User: One phenylalanine, on a strand of the DUF1064 domain-containing protein from Limosilactobacillus, touches both the second and third helices of a minibinder. How do mutations in that binder fare?
Target: MKHFGQKVGLDGITFDSKKEAQFYLQFVKPSGKRFTCHENFEVLGKFEVGGYTQRGMFYRTDFVIYGPEGREHVYDVKTSLSSRGIDKGALLRFKLFARRYGLPIEVVVPTKNSFRMKLFGFTT
Starting binder: MEPVRIEDITRAQAIRIARALQQADDDEPLTFGDFMARVLGQEPGKPLREAAPDAFMSQVYRRLAE

In silico complex, binder last:
């Protein structure tokens, strides 16, 4: 059974869920920084198997915050931080993204006036 | 204890923050500010009084890269 998030339109953006729109209103928009929403990143390029071209892989971010030196933050908005609740395909794409772009994924769960966060894609 | 200013985060503190965030889970439902205060040994909310959460994490990444 697929999960259906309630889509929310705001500021000319269609968010995939209320939580995504909440994080936007509380943290992304007020930051005053340049950002993107739902930006796609190639994380594995196309390749050949036996002379047949295979599709690469993409990861669609929820938000990216840009600063003077480029991308500074990548957010993925969830309802839970549980690693058991995060799709294994998403975990793979987080690592591939971090490998290629040099940034971890900041998984965030909005709360009433704040959020919780977990980092994916690297370990110290 | 005085609040930690973002510019004063040490590399050792940044490592502790990153490790804690790599292991964060729903079993500890602290907000970002409260979680950071605990990791830094500060009263809840103090690490964020002077800066936005994105600026805080940018400094953490900068210290990790040193």
């Amino acid at each position: 059974m697929k999960h259906f998030g309630q889509k929310v339109g705001l500021d000319g953006i269609t968010f995939d869920s209320k939580k995504e729109a909440q994080f936007y209103l509380q943290f992304v928009k007020p930051s005053g920084k340049r950002f993107t929403c739902h930006e796609n990143f190639e994380v594995l390029g196309k390749f050949e198997v036996g002379g047949y071209t295979q599709r690469g892989m993409f990861y669609r971010t929820d938000f990216v915050i840009y600063g003077p030196e480029g991308r500074e933050h990548v957010y993925d908005v969830k309802t839970s931080l549980s690693s058991r609740g995060i799709d294994k395909g998403a975990l793979l794409r987080f690592k591939l993204f971090a490998r290629r772009y040099g940034l971890p994924i900041e998984v965030v769960v909005p709360t009433k006036n704040s959020f919780r966060m977990k980092l994916f894609g690297f370990t110290t | 204890m005085e609040p930690v200013r973002i510019e004063d985060i040490t590399r050792a503190q940044a490592i502790r923050i990153a490790r804690a965030l790599q292991q964060a889970d729903d079993d500890e439902p602290l907000t970002f500010g409260d979680f950071m205060a605990r990791v830094l040994g500060q009263e809840p909310g103090k690490p964020l009084r002077e800066a936005a959460p994105d600026a805080f994490m940018s400094q953490v990444y900068r210290r990790l890269a040193e």

Model: That is the target's Phe115. Every structure and change in binding here is computed, not measured. Each mutant is compared with its parent, the best design so far.

User: Which is predicted to bind more tightly, Q22V/E50Y or the starting binder?

Model: The mutant, which becomes the parent. In the first helix, Val22 keeps glutamine's backbone hydrogen bond to the target's Lys118 and trades contacts with Thr123 and Thr124 for a nonpolar one with Phe122. Position 50, in the third helix, makes no lasting contact before or after, so the credit is hard to assign.

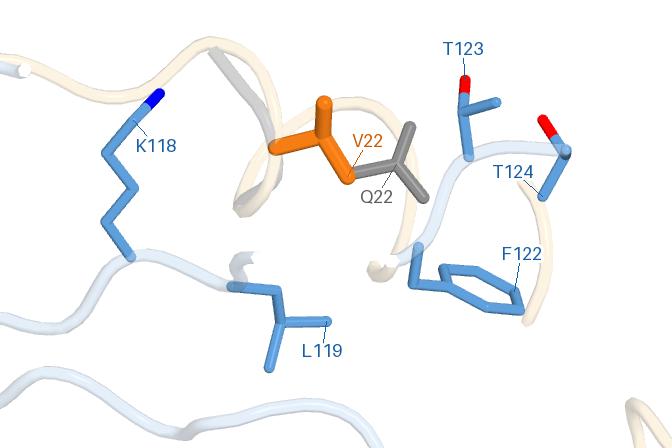
Q22V near the target's Lys118, Phe122 and Thr124, with the old side chain gray, the new one orange and target residues blue. Here and below, any dashes link polar atoms that lie close in one sampled model; the discussion ignores those that don't recur across predictions.

User: Might I15L/S58Y be expected to bind more poorly?

Model: Yes, far more poorly, and it cannot be placed reliably. The parent's Ile15 touches the target's Thr124, while Ser58 in the third helix hydrogen-bonds to the target's His73. Tyrosine may be too large there.

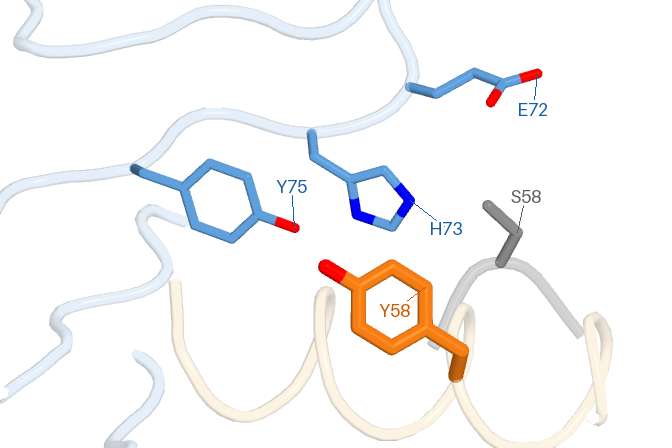
S58Y laid onto the parent's pose, near the target's Glu72, His73 and Tyr75.

User: Is Q23N/P53A predicted to be the better binder?

Model: No, comparable, so the parent stays. Position 23 only grazes the target's Lys118 either way. In the third helix, Pro53 rests against the target's Phe27 and Phe115, whereas alanine hardly reaches Phe115, suggesting that proline's contacts are dispensable.

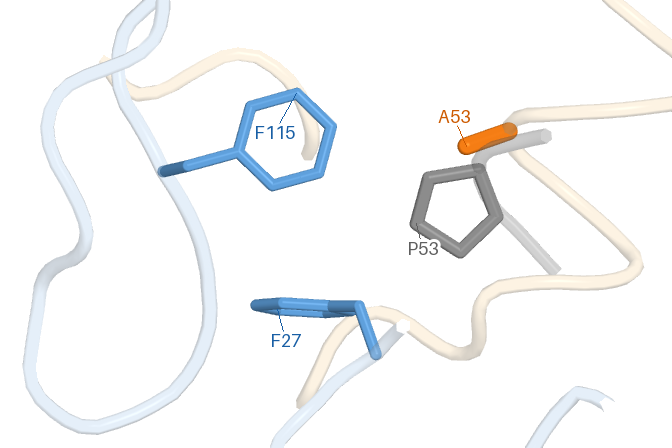
P53A beside the target's Phe27 and Phe115.

User: Is A24V/L30F harmful or helpful?

Model: Harmful, the prediction says. Both positions lie in the loop after the first helix. Val24 adds side-chain contact to its backbone bond with the target's Lys118, and position 30 still just brushes the target's Arg116. Backbone bonds nearby rearrange, but the cause is unclear.

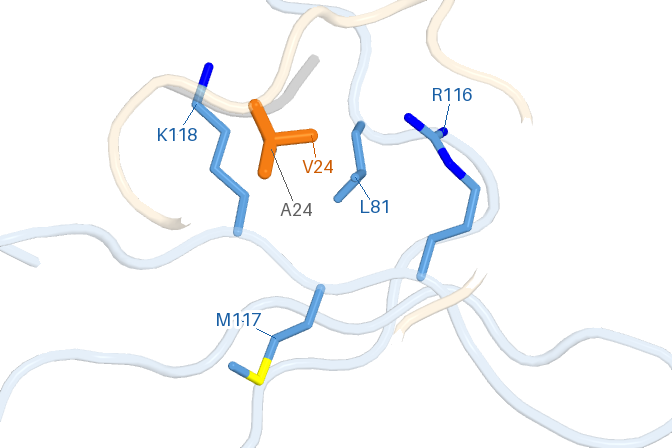
A24V near the target's Leu81, Arg116, Met117 and Lys118.

User: Tell me whether D26K/S58L gains or loses affinity.

Model: It loses a great deal of predicted affinity, and its placement is uncertain. The parent's loop residue Asp26 hydrogen-bonds to the target's Ser80 and Leu81 backbone and forms a salt bridge with Arg116. Lysine could repel that arginine, while Leu58 cannot make serine's bond to the target's His73.

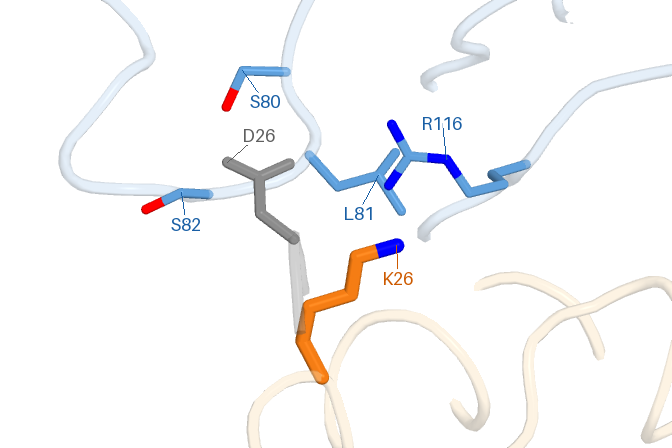
D26K laid onto the parent's pose, near the target's Ser80, Leu81, Ser82 and Arg116.

User: Which should bind more tightly, S58T/Y61R or the parent?

Model: The parent, by a wide predicted margin; the mutant finds no convincing fit. In the third helix, Tyr61 lies against the target's His73 and Pro104 and hydrogen-bonds to Glu106, and arginine may not replace that ring. Every replacement of the binder's Ser58 has fared badly, though never alone.

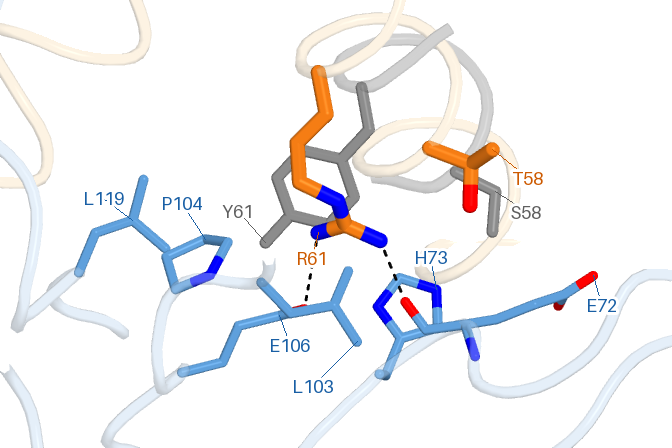
S58T/Y61R near the target's His73, Pro104, Glu106 and Leu119.

User: Would you expect F32W/P53E to bind more poorly?

Model: Yes, much poorer binding is expected, with no dependable pose. In the second helix, the parent's Phe32 pairs its backbone with the target's Phe115 and nestles against Phe115 and Met117. Tryptophan may crowd that spot, while Glu53 would bring charge to an aromatic surface.

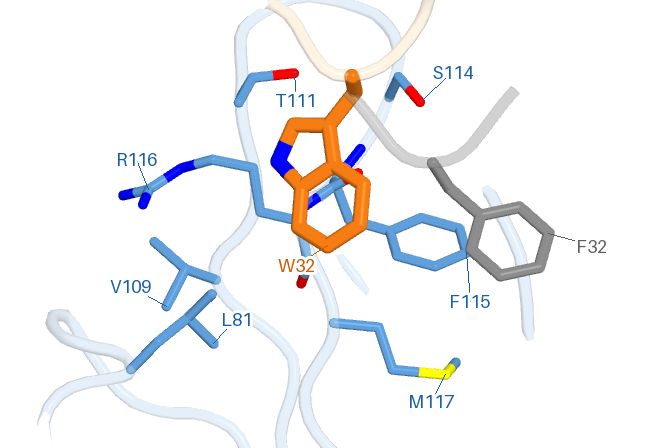
F32W laid onto the parent's pose, near the target's Ser114, Phe115 and Met117.

User: Is F32M/P53Y predicted to bind better?

Model: Yes, and it becomes the parent. Flexible Met32 preserves phenylalanine's contacts. Tyr53 leaves the target's Phe27 but spans Tyr75, Phe115 and Met117 and hydrogen-bonds to Glu106. A ring with a polar tip plausibly suits this mixed surface, although neither mutation is tested alone.

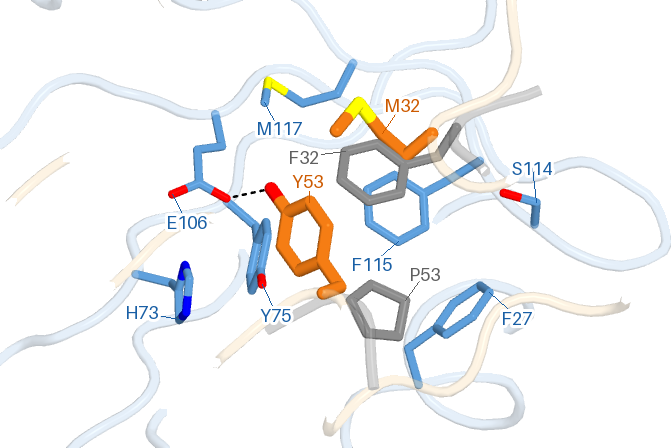
F32M/P53Y among the target's Tyr75, Glu106, Phe115 and Met117.

User: Does A24I/E28N help or harm?

Model: It is predicted to help, and is carried forward. Ile24 keeps alanine's contacts with the target's Lys118. Asn28, in the same loop, makes a backbone bond to the target's Arg116 that glutamate lacked, and the binder's Asp26 gains one too. The loop may sit better along the target's strand.

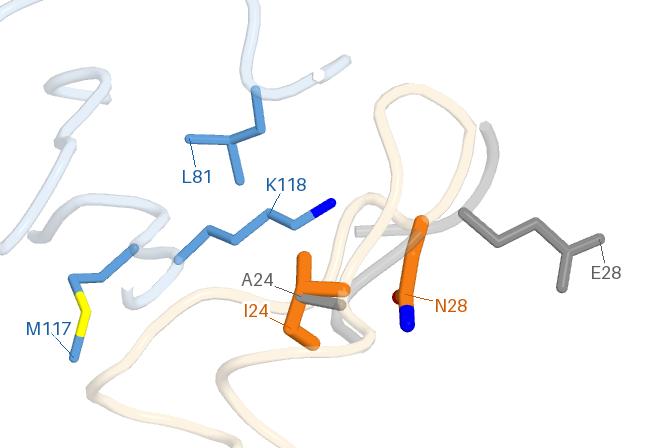
A24I/E28N, with the target's Leu81, Met117 and Lys118.

User: Does V22A/Y50F gain or lose affinity?

Model: Neither, by prediction, so the parent stays. Ala22 gives up the target's Phe122 but restores a backbone bond to Lys118 that the parent had lost. Tyr50 by now touches the target's Phe27 and Ser31 and hydrogen-bonds to Tyr75. Phenylalanine loses Tyr75 but reaches Ile65, so gains and losses may cancel.

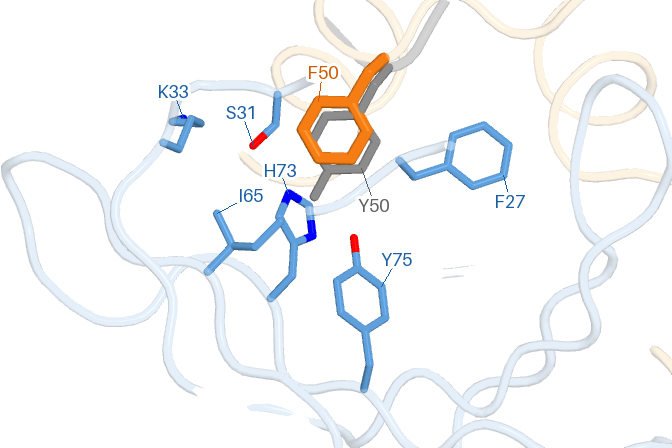
Y50F near the target's Phe27, Ser31, Ile65 and Tyr75.

User: Compare D26Y/T31S with the parent: which is the tighter predicted binder?

Model: The parent. Tyr26 leans on the target's Leu81, Ser82 and Lys118 but forfeits aspartate's hydrogen bonds to Ser80, Leu81 and Arg116. Ser31, in the same loop, loosens threonine's contact with the target's Ser114. Extra bulk seems a poor substitute for those polar bonds.

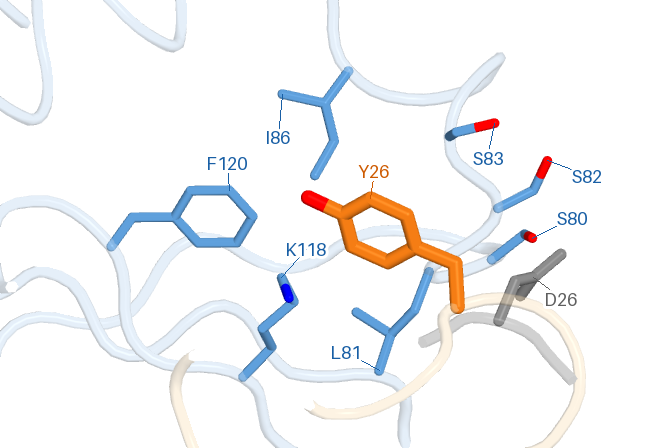
D26Y near the target's Ser80, Leu81, Ser82 and Lys118.

User: Might R19S/L48Q be expected to bind more weakly?

Model: Yes, much more weakly. In the first helix, Ser19 loses arginine's hydrogen bond to the target's Thr124. Leu48, in the loop before the third helix, sits against the target's Phe27, Ser114 and Phe115 and pairs its backbone with Asn113. Glutamine keeps none of this, perhaps being too polar for the spot.

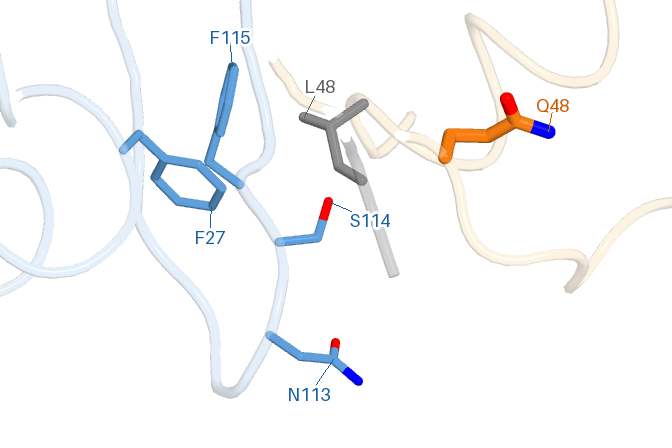
L48Q near the target's Phe27, Asn113, Ser114 and Phe115.

User: Is R19N/Y53K predicted to be the better binder?

Model: No, far worse. Asn19 retains arginine's contacts with the target's Thr124. Lys53 forms a salt bridge with the target's Glu106 and hydrogen-bonds to His73 and Tyr75, but loses Met117. Those bonds may not repay the cost of burying a charge in place of a ring.

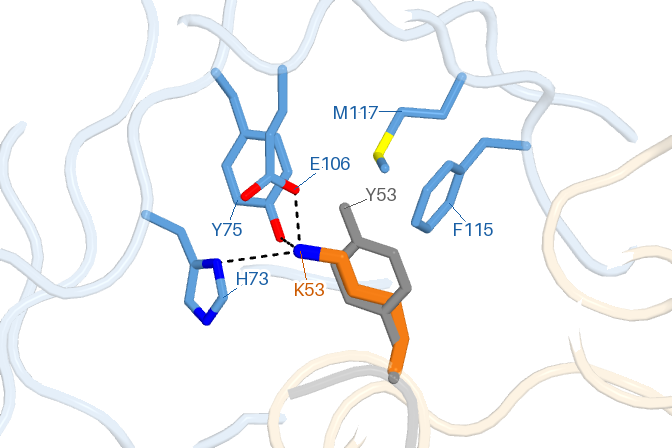
Y53K among the target's His73, Tyr75, Glu106, Phe115 and Met117.

User: Is T31Y/L48Y harmful or helpful?

Model: Very harmful, as modelled. Tyr31 shifts from the target's Ser114 to Thr111 and Arg116, and several nearby backbone bonds disappear. Tyr48, like glutamine, loses all of leucine's contacts, suggesting that shape matters there as well as polarity.

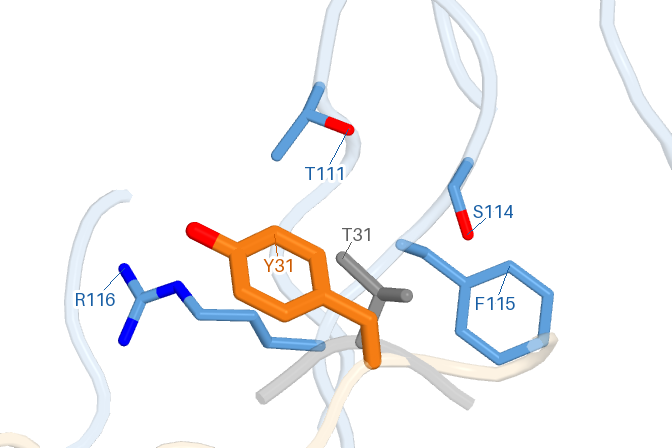
T31Y near the target's Thr111, Ser114, Phe115 and Arg116.

User: Tell me whether P29N/P47L gains or loses affinity.

Model: It loses predicted affinity. Asn29 still skims the target's Arg116, and Leu47 still touches the target's Asn113, so direct contacts explain little. The prolines may help shape their loops, since the binder's Asp26 loses its backbone bond to Arg116.

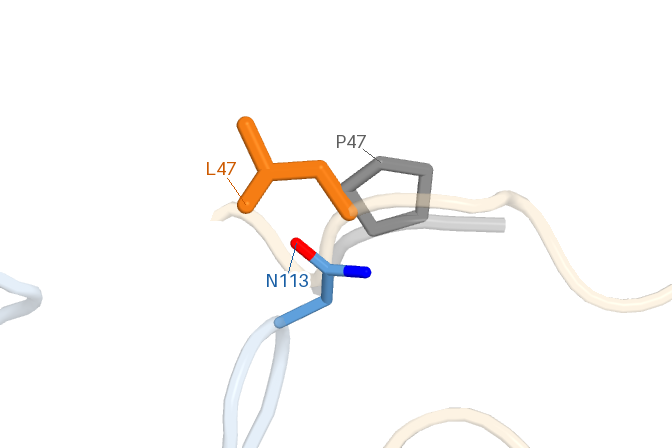
P47L beside the target's Asn113.

User: Which is modelled to bind more tightly, Q13D/Y50F or the parent?

Model: The parent. Position 13, in the first helix, has no lasting target contact either way. Phe50 keeps the target's Phe27 and Ser31 but loses Tyr75, as does the binder's Tyr53. The missing hydroxyl may matter, but Y50F was tolerated alongside V22A, so Asp13 could contribute indirectly.

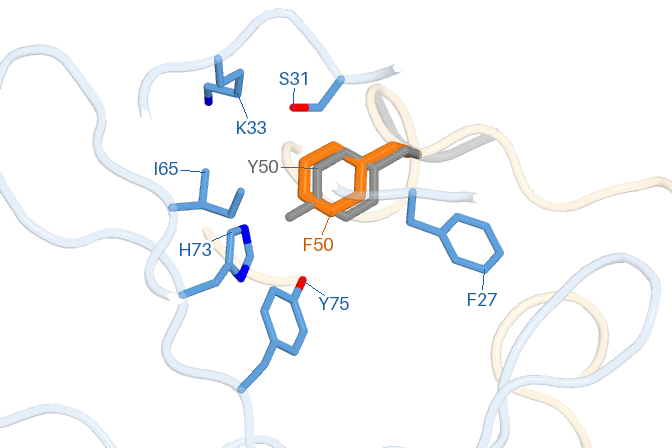
Y50F near the target's Phe27, Ser31 and Tyr75.

User: Would you expect M32V/Y50F to bind more poorly?

Model: Yes, poorer binding is expected. Val32 retains methionine's contacts with the target's Phe115 and Met117, though it may fill the space less well. Phe50 touches the target's Tyr75 without hydrogen-bonding to it, and the binder's Tyr53 again loses that neighbor. Either mutation could be responsible.

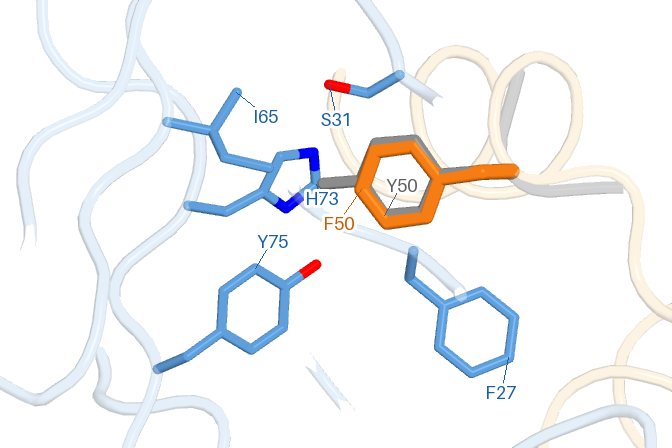
Y50F among the target's Phe27, Ser31, Ile65 and Tyr75.

User: Which design is best overall?

Model: The one carrying Q22V/A24I/E28N/F32M/E50Y/P53Y, predicted to bind far better than the starting binder, with a confidently modelled interface.
Final binder: MEPVRIEDITRAQAIRIARALVQIDDDNPLTMGDFMARVLGQEPGKPLRYAAYDAFMSQVYRRLAE

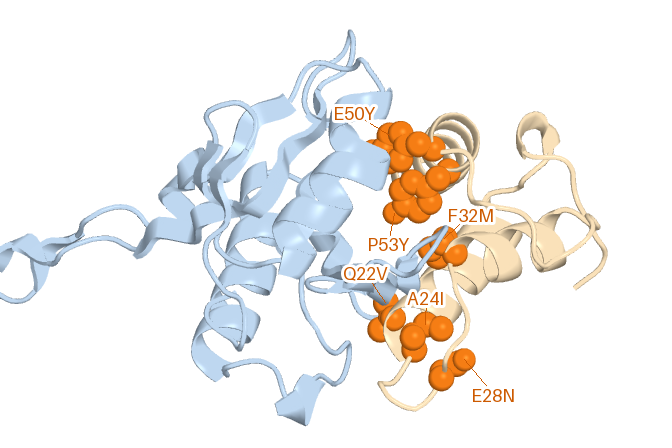
The final complex, with the target pale blue, the binder pale orange and side chains that differ from the start as orange spheres.

User: What does this target want from a binder?

Model: The predictions favor backbone hydrogen bonds along the target's stretch from Asn113 to Leu119, made by binder positions 21, 24, 26, 28, 32, 33 and 48. They favor nonpolar Leu21, Met32, Leu48 and Met57 over the target's Phe115, Met117 and Leu119. Tyrosines at binder positions 50, 53 and 61 combine ring contact with hydrogen bonds to the target's Tyr75 or Glu106. At the edges, the binder's Asp26 bonds to the target's Ser80, Asp54 pairs with Lys33, and Arg19 reaches Thr124.

They disfavor charge at binder position 53, tryptophan at 32, and replacing Asp26, Leu48, Ser58, Tyr61 or the loop prolines at 29 and 47. Because the mutations come in pairs, each of these single-position preferences remains an inference.